The target is a RidA family protein from Actinomycetes, with this sequence: MLVIDNPSTVAAPAGAYSHVARVDVGTGTLLFLSGQIALDDDGALVGPGDMAAQATRVFELIGAILAAHGATLADVVNIRTFLTDMAQLPQYGQVRRRVFTGPPPTSTTVEVSRLFRDGALLEVEVVAAVAAS

The starting binder is a nanobody: QVQLVESGGGMVQPGGSLRLSCAASGFAITFFAMSWVRRAPGKGPEWVSTIIQGGGKTYYADSVKGRFTISRDNAKNTLYLQMNSLKPEDTALYYCARAKGDPLKVSGMSHWGQGTQVTVSS

Structure prediction before any mutation:
């Protein structure tokens, strides 16, 4: 079964894309999430200039999207992080250690010249996997 | 290790107040929906209240709306339930829970504390 949707627990996507795709595979489920940046429910940037505040907001959004499909951040198996300034990696890492307290997901972290919103310090996309309960 | 430890229960007279606390460890509560569930003597579990990730949206069962307030302190990693205007029917074992599925249903809870007893009697 394939479901592509936008959970009501977060603001609608800023453009022509969806927040999550659910793919049932045998007795398990894969969840593919669009990258998130640190926007509040009104589309305003949270924590201008503050990597820890932005990273915290991004993982709150990801957590809310996952919860709508019966998953949590503990189910994340792959994470891709796009930073605008690699010098801020330690501040991002501080927040990320609070998120992933068990075995960490597979990971890519890169620096990019811009994100689609001025002032966004990071964007994070994840894939989660849930076994049948 | 995910742990949830409730405290603050006790005996109170009808009309009284109590504040329950739930100390969480092994995860940061701001990233999860957190709930209170209660089990009255001889009854099954009943969902009471939920606070959603990040945005702080809160939800209440009709039976407690206006009397109970759920809140959290992310810095202390602690969930709270302020219970006012308590009634004998609020007597129950109160559990703190972390949601994985539907956060407004008992069936959506994945991790539980051991509970704290609240007894409302004359």
């Amino acid at each position: 079964m394939l479901v592509i949707d936008n959970p009501s627990t977060v603001a609608a996507p800023a453009g022509a894309y969806s927040h999550v795709a659910r793919v049932d595979v045998g007795t398990g489920t894969l969840l593919f999430l669009s990258g998130q940046i640190a926007l509040d429910d009104d589309g305003a940037l949270v924590g201008p200039g503050d990597m820890a505040a932005q990273a915290t907001r991004v993982f709150e959004l990801i957590g809310a999207i996952l919860a709508a499909h019966g998953a949590t951040l503990a189910d994340v198996v792959n994470i891709r992080t796009f930073l605008t300034d690699m010098a801020q990696l330690p501040q991002y890492g501080q927040v990320r250690r609070r998120v992933f307290t068990g075995p960490p997901p597979t990971s890519t972290t890169v620096e990019v010249s811009r994100l689609f919103r001025d002032g966004a310090l990071l964007e994070v996309e994840v894939v989660a996997a849930v076994a049948a309960s | 290790q995910v742990q949830l430890v409730e405290s603050g229960g006790g005996m109170v007279q009808p009309g009284g107040s109590l504040r329950l606390s739930c100390a969480a460890s092994g995860f940061a509560i701001t990233f999860f929906a957190m709930s209170w569930v209660r089990r009255a003597p001889g009854k099954g579990p009943e969902w009471v209240s939920t606070i959603i990730q990040g945005g702080g949206k809160t939800y209440y069962a009709d039976s407690v709306k206006g009397r109970f307030t759920i809140s959290r302190d992310n810095a202390k990693n602690t969930l709270y339930l302020q219970m006012n205007s308590l009634k004998p029917e609020d007597t129950a074992l109160y559990y703190c829970a972390r949601a994985k599925g539907d956060p407004l249903k008992v069936s959506g809870m994945s991790h539980w504390g051991q509970g704290t007893q609240v007894t409302v009697s004359s």

All structures and binding outcomes here are computational estimates, and none has been measured.

The first round changes Gly26 to Ala in the binder's CDR1, numbering sequentially along the chain, and predicted affinity stays about level. The starting design has no reliably modelled pose, while the variant makes a backbone hydrogen bond from Ala26 to Thr101 in a target loop. That brings no clear advantage, so the start remains the parent sequence, the best so far, on which each round builds.

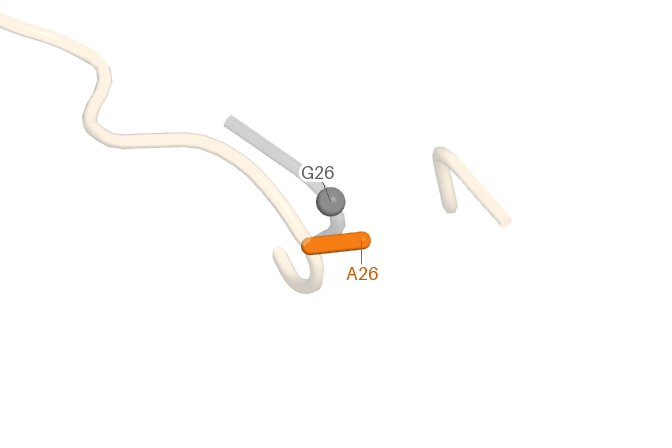
Gly26 to Ala, with the old side chain gray and the new one orange; target residues, blue in other close-ups, are too distant to draw. The close-ups each come from a single predicted structure, whose polar contacts are dashed; some don't hold up in repeat predictions, and the text doesn't count them.

Next, Gln53 to Ser in CDR2 is disfavored by the calculation. The side chain stays polar but gets shorter. Neither version docks convincingly, so there are no contacts to explain the drop.

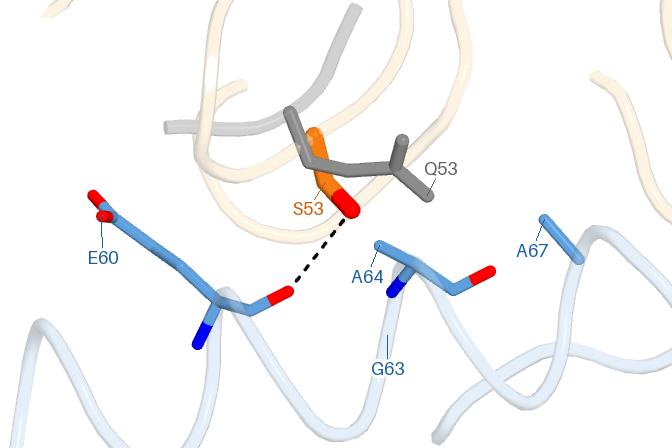
Gln53 to Ser, with target residues Glu60, Gly63, Ala64 and Ala67.

Further along CDR2, we change Lys57 to Asp, and predicted affinity falls. Reversing the charge or shortening the side chain could be responsible, but the pose is uncertain before and after.

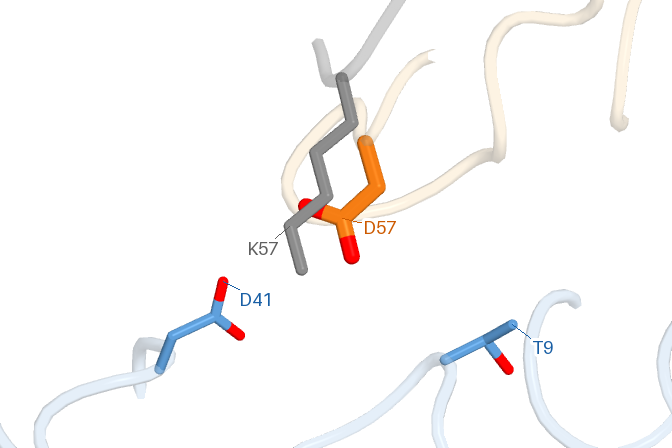
Lys57 to Asp, with the target's Thr9 and Asp41.

With Thr30 to Ser in CDR1, the nanobody is expected to be a weaker binder. The hydroxyl stays, so threonine's methyl group may matter, though we have no dependable pose to show how.

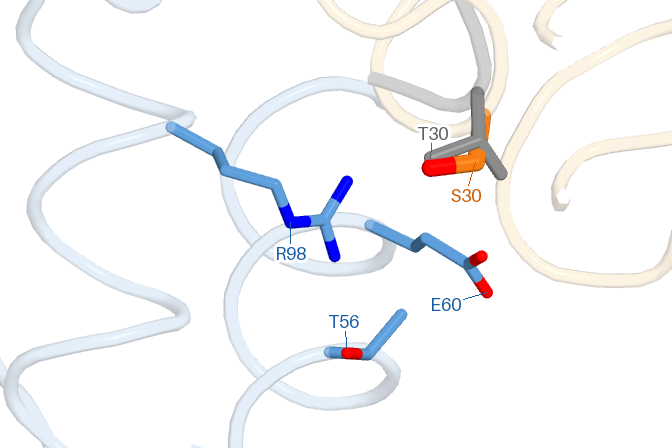
Thr30 to Ser, with the target's Thr56, Glu60 and Arg98.

Gln53 to Met leaves predicted affinity essentially unchanged. The flexible, nonpolar methionine is modelled against Glu60, Gly63 and Ala64 on a target helix, but those contacts yield no net gain, and we keep the parent sequence.

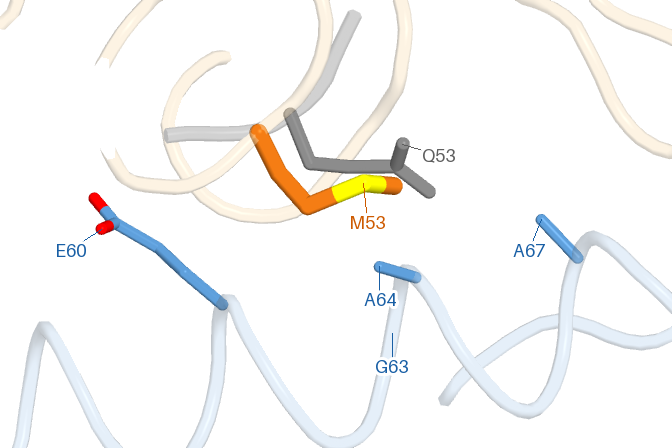
Gln53 to Met, with target residues Glu60, Gly63, Ala64 and Ala67.

Phe31 to Tyr, in CDR1, is disfavored by the calculation. The ring gains only a hydroxyl, which may be unwelcome for its bulk or its polarity. Neither version is placed firmly enough to tell.

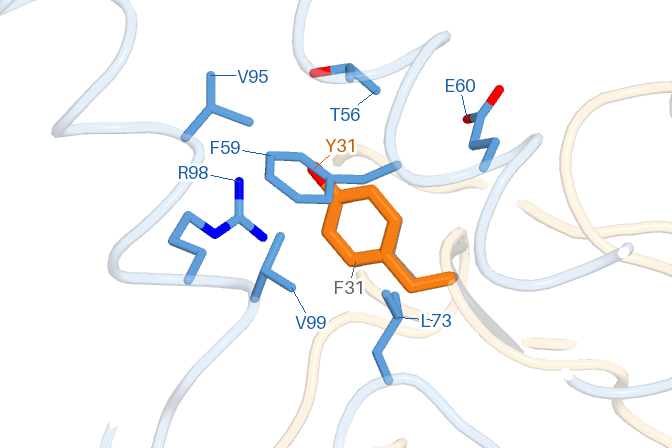
Phe31 to Tyr, with target residues including Phe59, Leu73, Val95 and Val99.

Moving to CDR3, Gly101 to Ser lowers predicted affinity. Glycine allows backbone shapes that other residues resist, and this loop may need one, but there are no trustworthy contacts to support that idea.

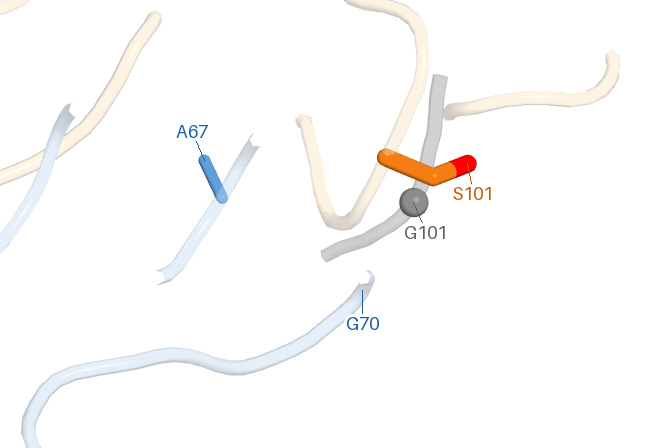
Gly101 to Ser, with the target's Ala67 and Gly70.

Next door, we change Lys100 to Arg, and predicted affinity rises. Where lysine gives no settled pose, arginine rests against the target's loop residue Thr72 and forms a salt bridge with Asp75 on the adjoining helix. Both side chains are positive, so the difference may lie in how they fit. This variant becomes the parent sequence.

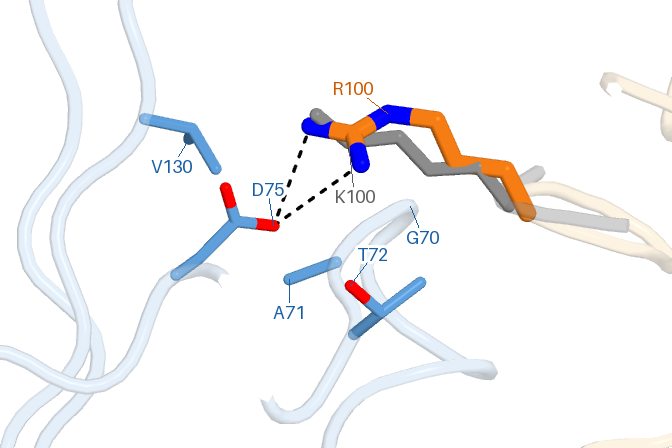
Lys100 to Arg, with target residues including Ala71, Thr72 and Asp75.

On that background, Thr30 to Gly is strongly disfavored by the calculation. Thr30 lies against the target's Glu60 and hydrogen bonds to it. Glycine has no side chain to do either job, and the pose becomes uncertain. Since serine also fares poorly, both the hydroxyl and the branched shape probably contribute.

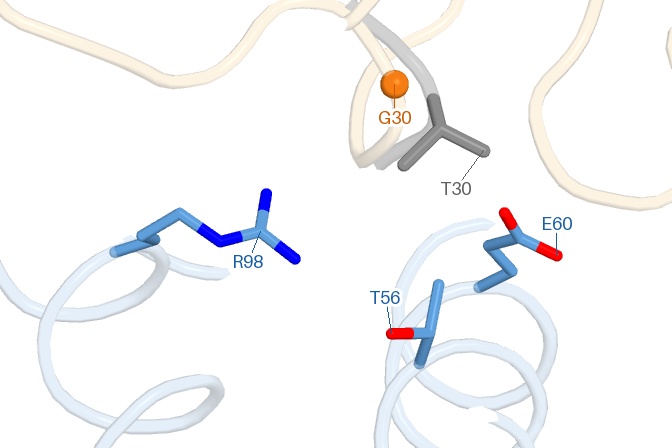
Thr30 to Gly, with the target's Thr56, Glu60 and Arg98.

With Phe31 to Ser, predicted affinity falls steeply. The phenyl ring nestles among the target's helical residues Thr56, Phe59, Glu60, Leu73, Arg98 and Val99, whereas the serine variant has no convincing pose. A small polar group presumably leaves this largely hydrophobic pocket unfilled.

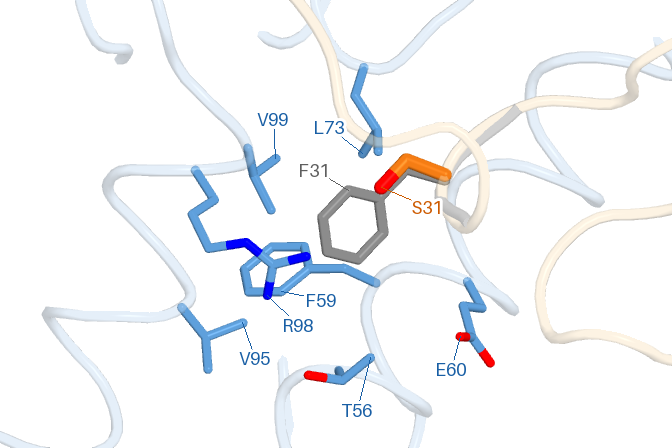
Phe31 to Ser, laid onto the parent sequence's pose, with target residues including Phe59, Leu73 and Val99.

Back in CDR2, Gln53 to Pro is strongly favored by the calculation. Glutamine lies along the target's Glu60, Gly63 and Ala64 and hydrogen bonds to the Gly63 backbone. Proline covers the same residues without that bond, and the binder's Ile52 now meets the target's Thr9 and Ala64. Glycine and alanine leave a flat patch on a helix, and a compact, rigid ring may suit it while holding CDR2 in place. We carry Pro53 forward alongside Arg100.

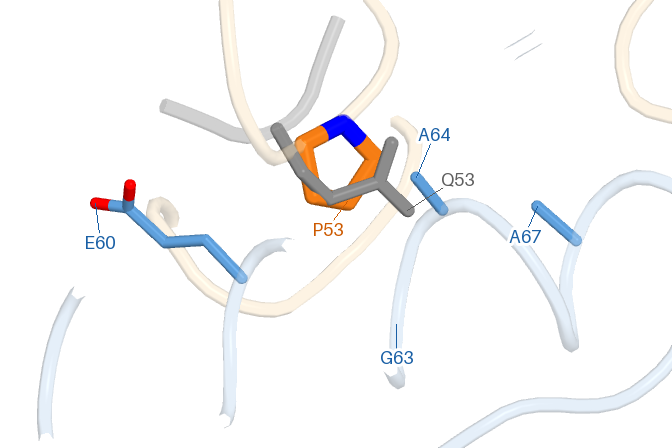
Gln53 to Pro, with target residues Glu60, Gly63, Ala64 and Ala67.

The next round changes Pro53 to Ser, and the result is expected to be a much weaker binder. Proline's fit against the target's Glu60, Gly63 and Ala64 gives way to an unresolved pose. Serine is small too, so size alone seems insufficient.

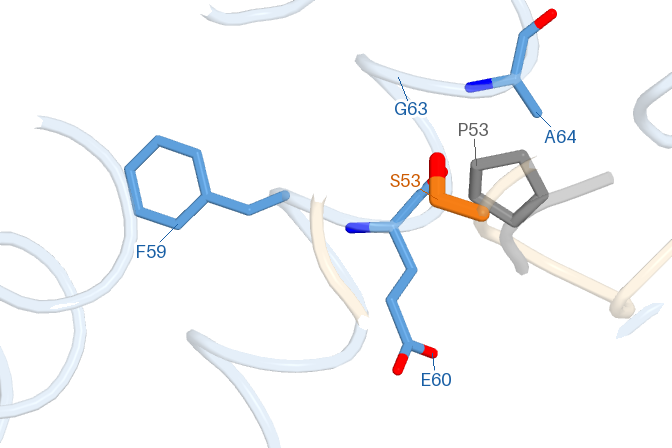
Pro53 to Ser, with the target's Phe59, Glu60, Gly63 and Ala64.

Ala99 to Arg, in CDR3, lowers predicted affinity. Either side chain only grazes the target's Thr72, but the backbone hydrogen bonds nearby shift: binder Gly101 gains one with target Gly70, while binder Arg100 loses its bond with target Ala71. The bulkier residue may nudge the loop into a poorer arrangement, so Ala99 stays.

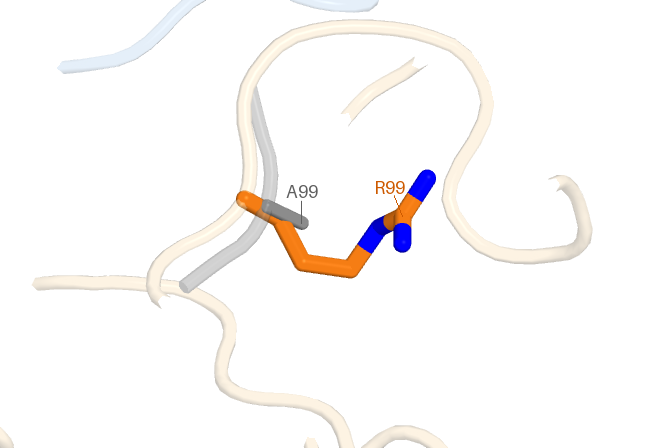
Ala99 to Arg, with no target residue near enough to draw.

Now we change Arg100 to Ser, and the variant is expected to be a stronger binder. Arginine's salt bridge to the target's Asp75, its packing against Thr72 and its backbone bond to Ala71 all go, and serine merely brushes those residues and Gly70. The bond from binder Gly26 to target Thr101 goes too, while binder Pro103 gains contact with target Ala67. These contacts do not readily explain the gain, though a smaller residue may let CDR3 settle differently. Ser100 joins Pro53 in the parent sequence.

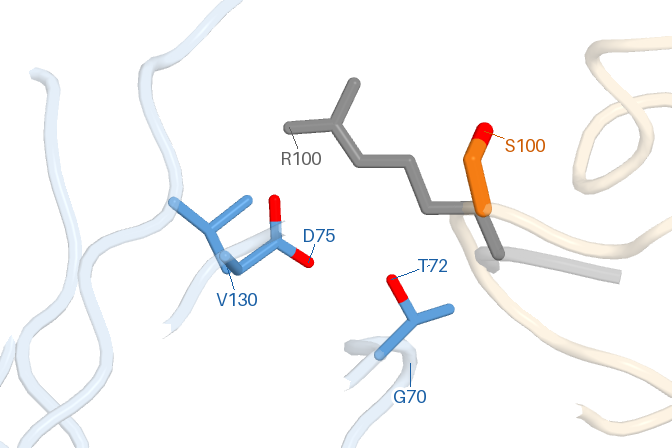
Arg100 to Ser, with the target's Gly70, Thr72, Asp75 and Val130.

With Ser100 in place, we repeat Pro53 to Ser, and predicted affinity falls sharply. Proline sits against the target's Glu60, Gly63 and Ala64, while serine again leaves the docking in doubt. The preference thus holds with either residue at binder position 100.

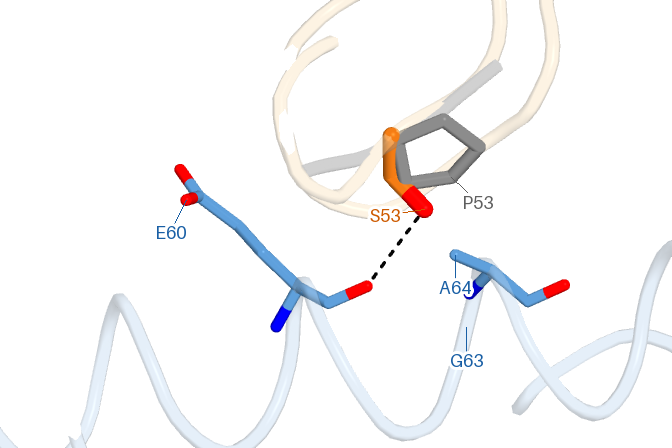
Pro53 to Ser, with the target's Glu60, Gly63 and Ala64.

Pro53 to Leu is heavily disfavored by the calculation. Leucine is nonpolar, yet it yields no reliable pose to replace proline's contact with the helix. Methionine only matches glutamine here, so proline's shape and constrained backbone likely matter more than hydrophobicity alone.

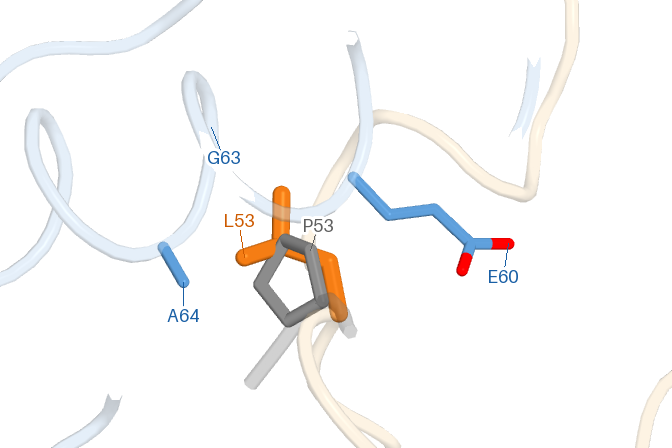
Pro53 to Leu, with the target's Glu60, Gly63 and Ala64.

In CDR1, Phe31 to Leu is expected to give a far weaker binder. The ring that contacts the target's Phe59, Leu73 and Val99 is gone, and the nanobody can no longer be placed with confidence. A smaller, branched hydrophobe apparently cannot stand in for a flat aromatic surface.

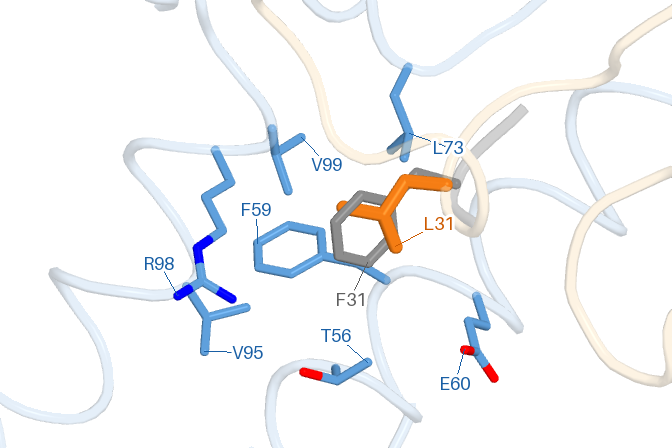
Phe31 to Leu, with target residues including Phe59, Leu73, Val95 and Val99.

When we change Phe31 to Arg, predicted affinity plunges. Phenylalanine's seat between the target helices gives way to no clear pose. Arginine is large, but burying its charge among nonpolar residues and beside the target's Arg98 would probably be costly. The parent sequence stands.

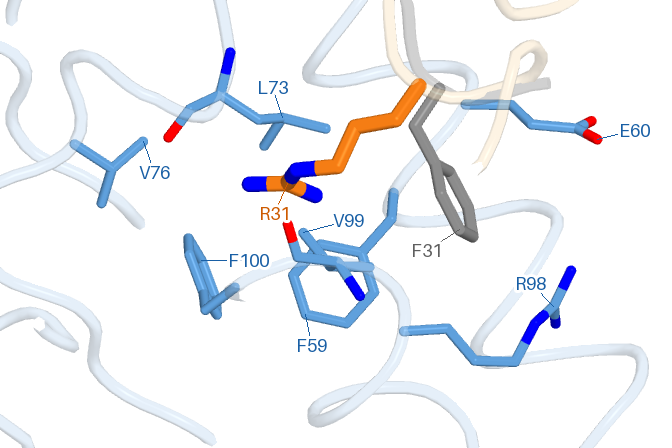
Phe31 to Arg, laid onto the parent sequence's pose, with target residues including Phe59, Leu73 and Arg98.

The best design in the series therefore differs from the start by Gln53 to Pro and Lys100 to Ser. It has a confidently modelled interface and is expected to be a much stronger binder than the start.

Its sequence is: QVQLVESGGGMVQPGGSLRLSCAASGFAITFFAMSWVRRAPGKGPEWVSTIIPGGGKTYYADSVKGRFTISRDNAKNTLYLQMNSLKPEDTALYYCARASGDPLKVSGMSHWGQGTQVTVSS

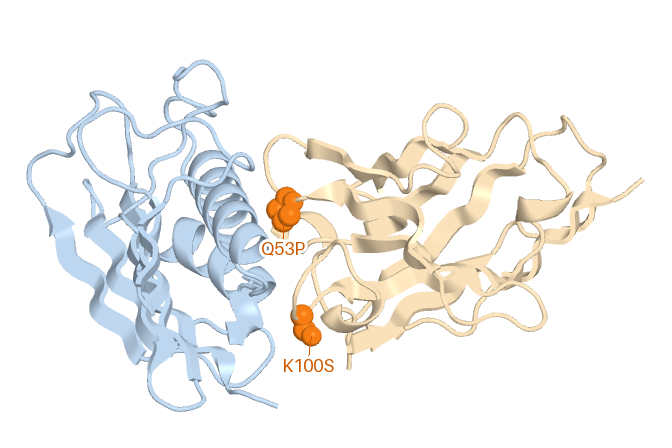
The whole final complex, with the target pale blue, the binder pale orange and the side chains that differ from the start as orange spheres.

So what does this target want from a binder? The predictions favor phenylalanine at binder position 31, in the pocket around the target's Phe59, Leu73 and Val99, with threonine at 30 hydrogen bonding to target Glu60. They favor proline at 53 against the target helix at Gly63 and Ala64. Beside it, binder Ile52 contacts target Thr9 and Ala64, and binder Lys57 lies along target Ser8 and Thr9, bonding to the Ser8 backbone. Binder Phe32 and Pro103 complete the interface at target Thr72 and Ala67, respectively, although they and Ile52 are never varied. At binder position 100, with Pro53 present, a small serine is preferred even over a salt-bridging arginine.

The predictions argue against trading the binder's Phe31 for serine, leucine, arginine or even tyrosine, trimming Thr30, or replacing Pro53 with a more flexible residue. They also disfavor aspartate at 57, arginine at 99 and serine at 101. Above all, they favor an aromatic ring, a branched hydrogen bond donor and a compact proline, each fitted closely to the target's helices.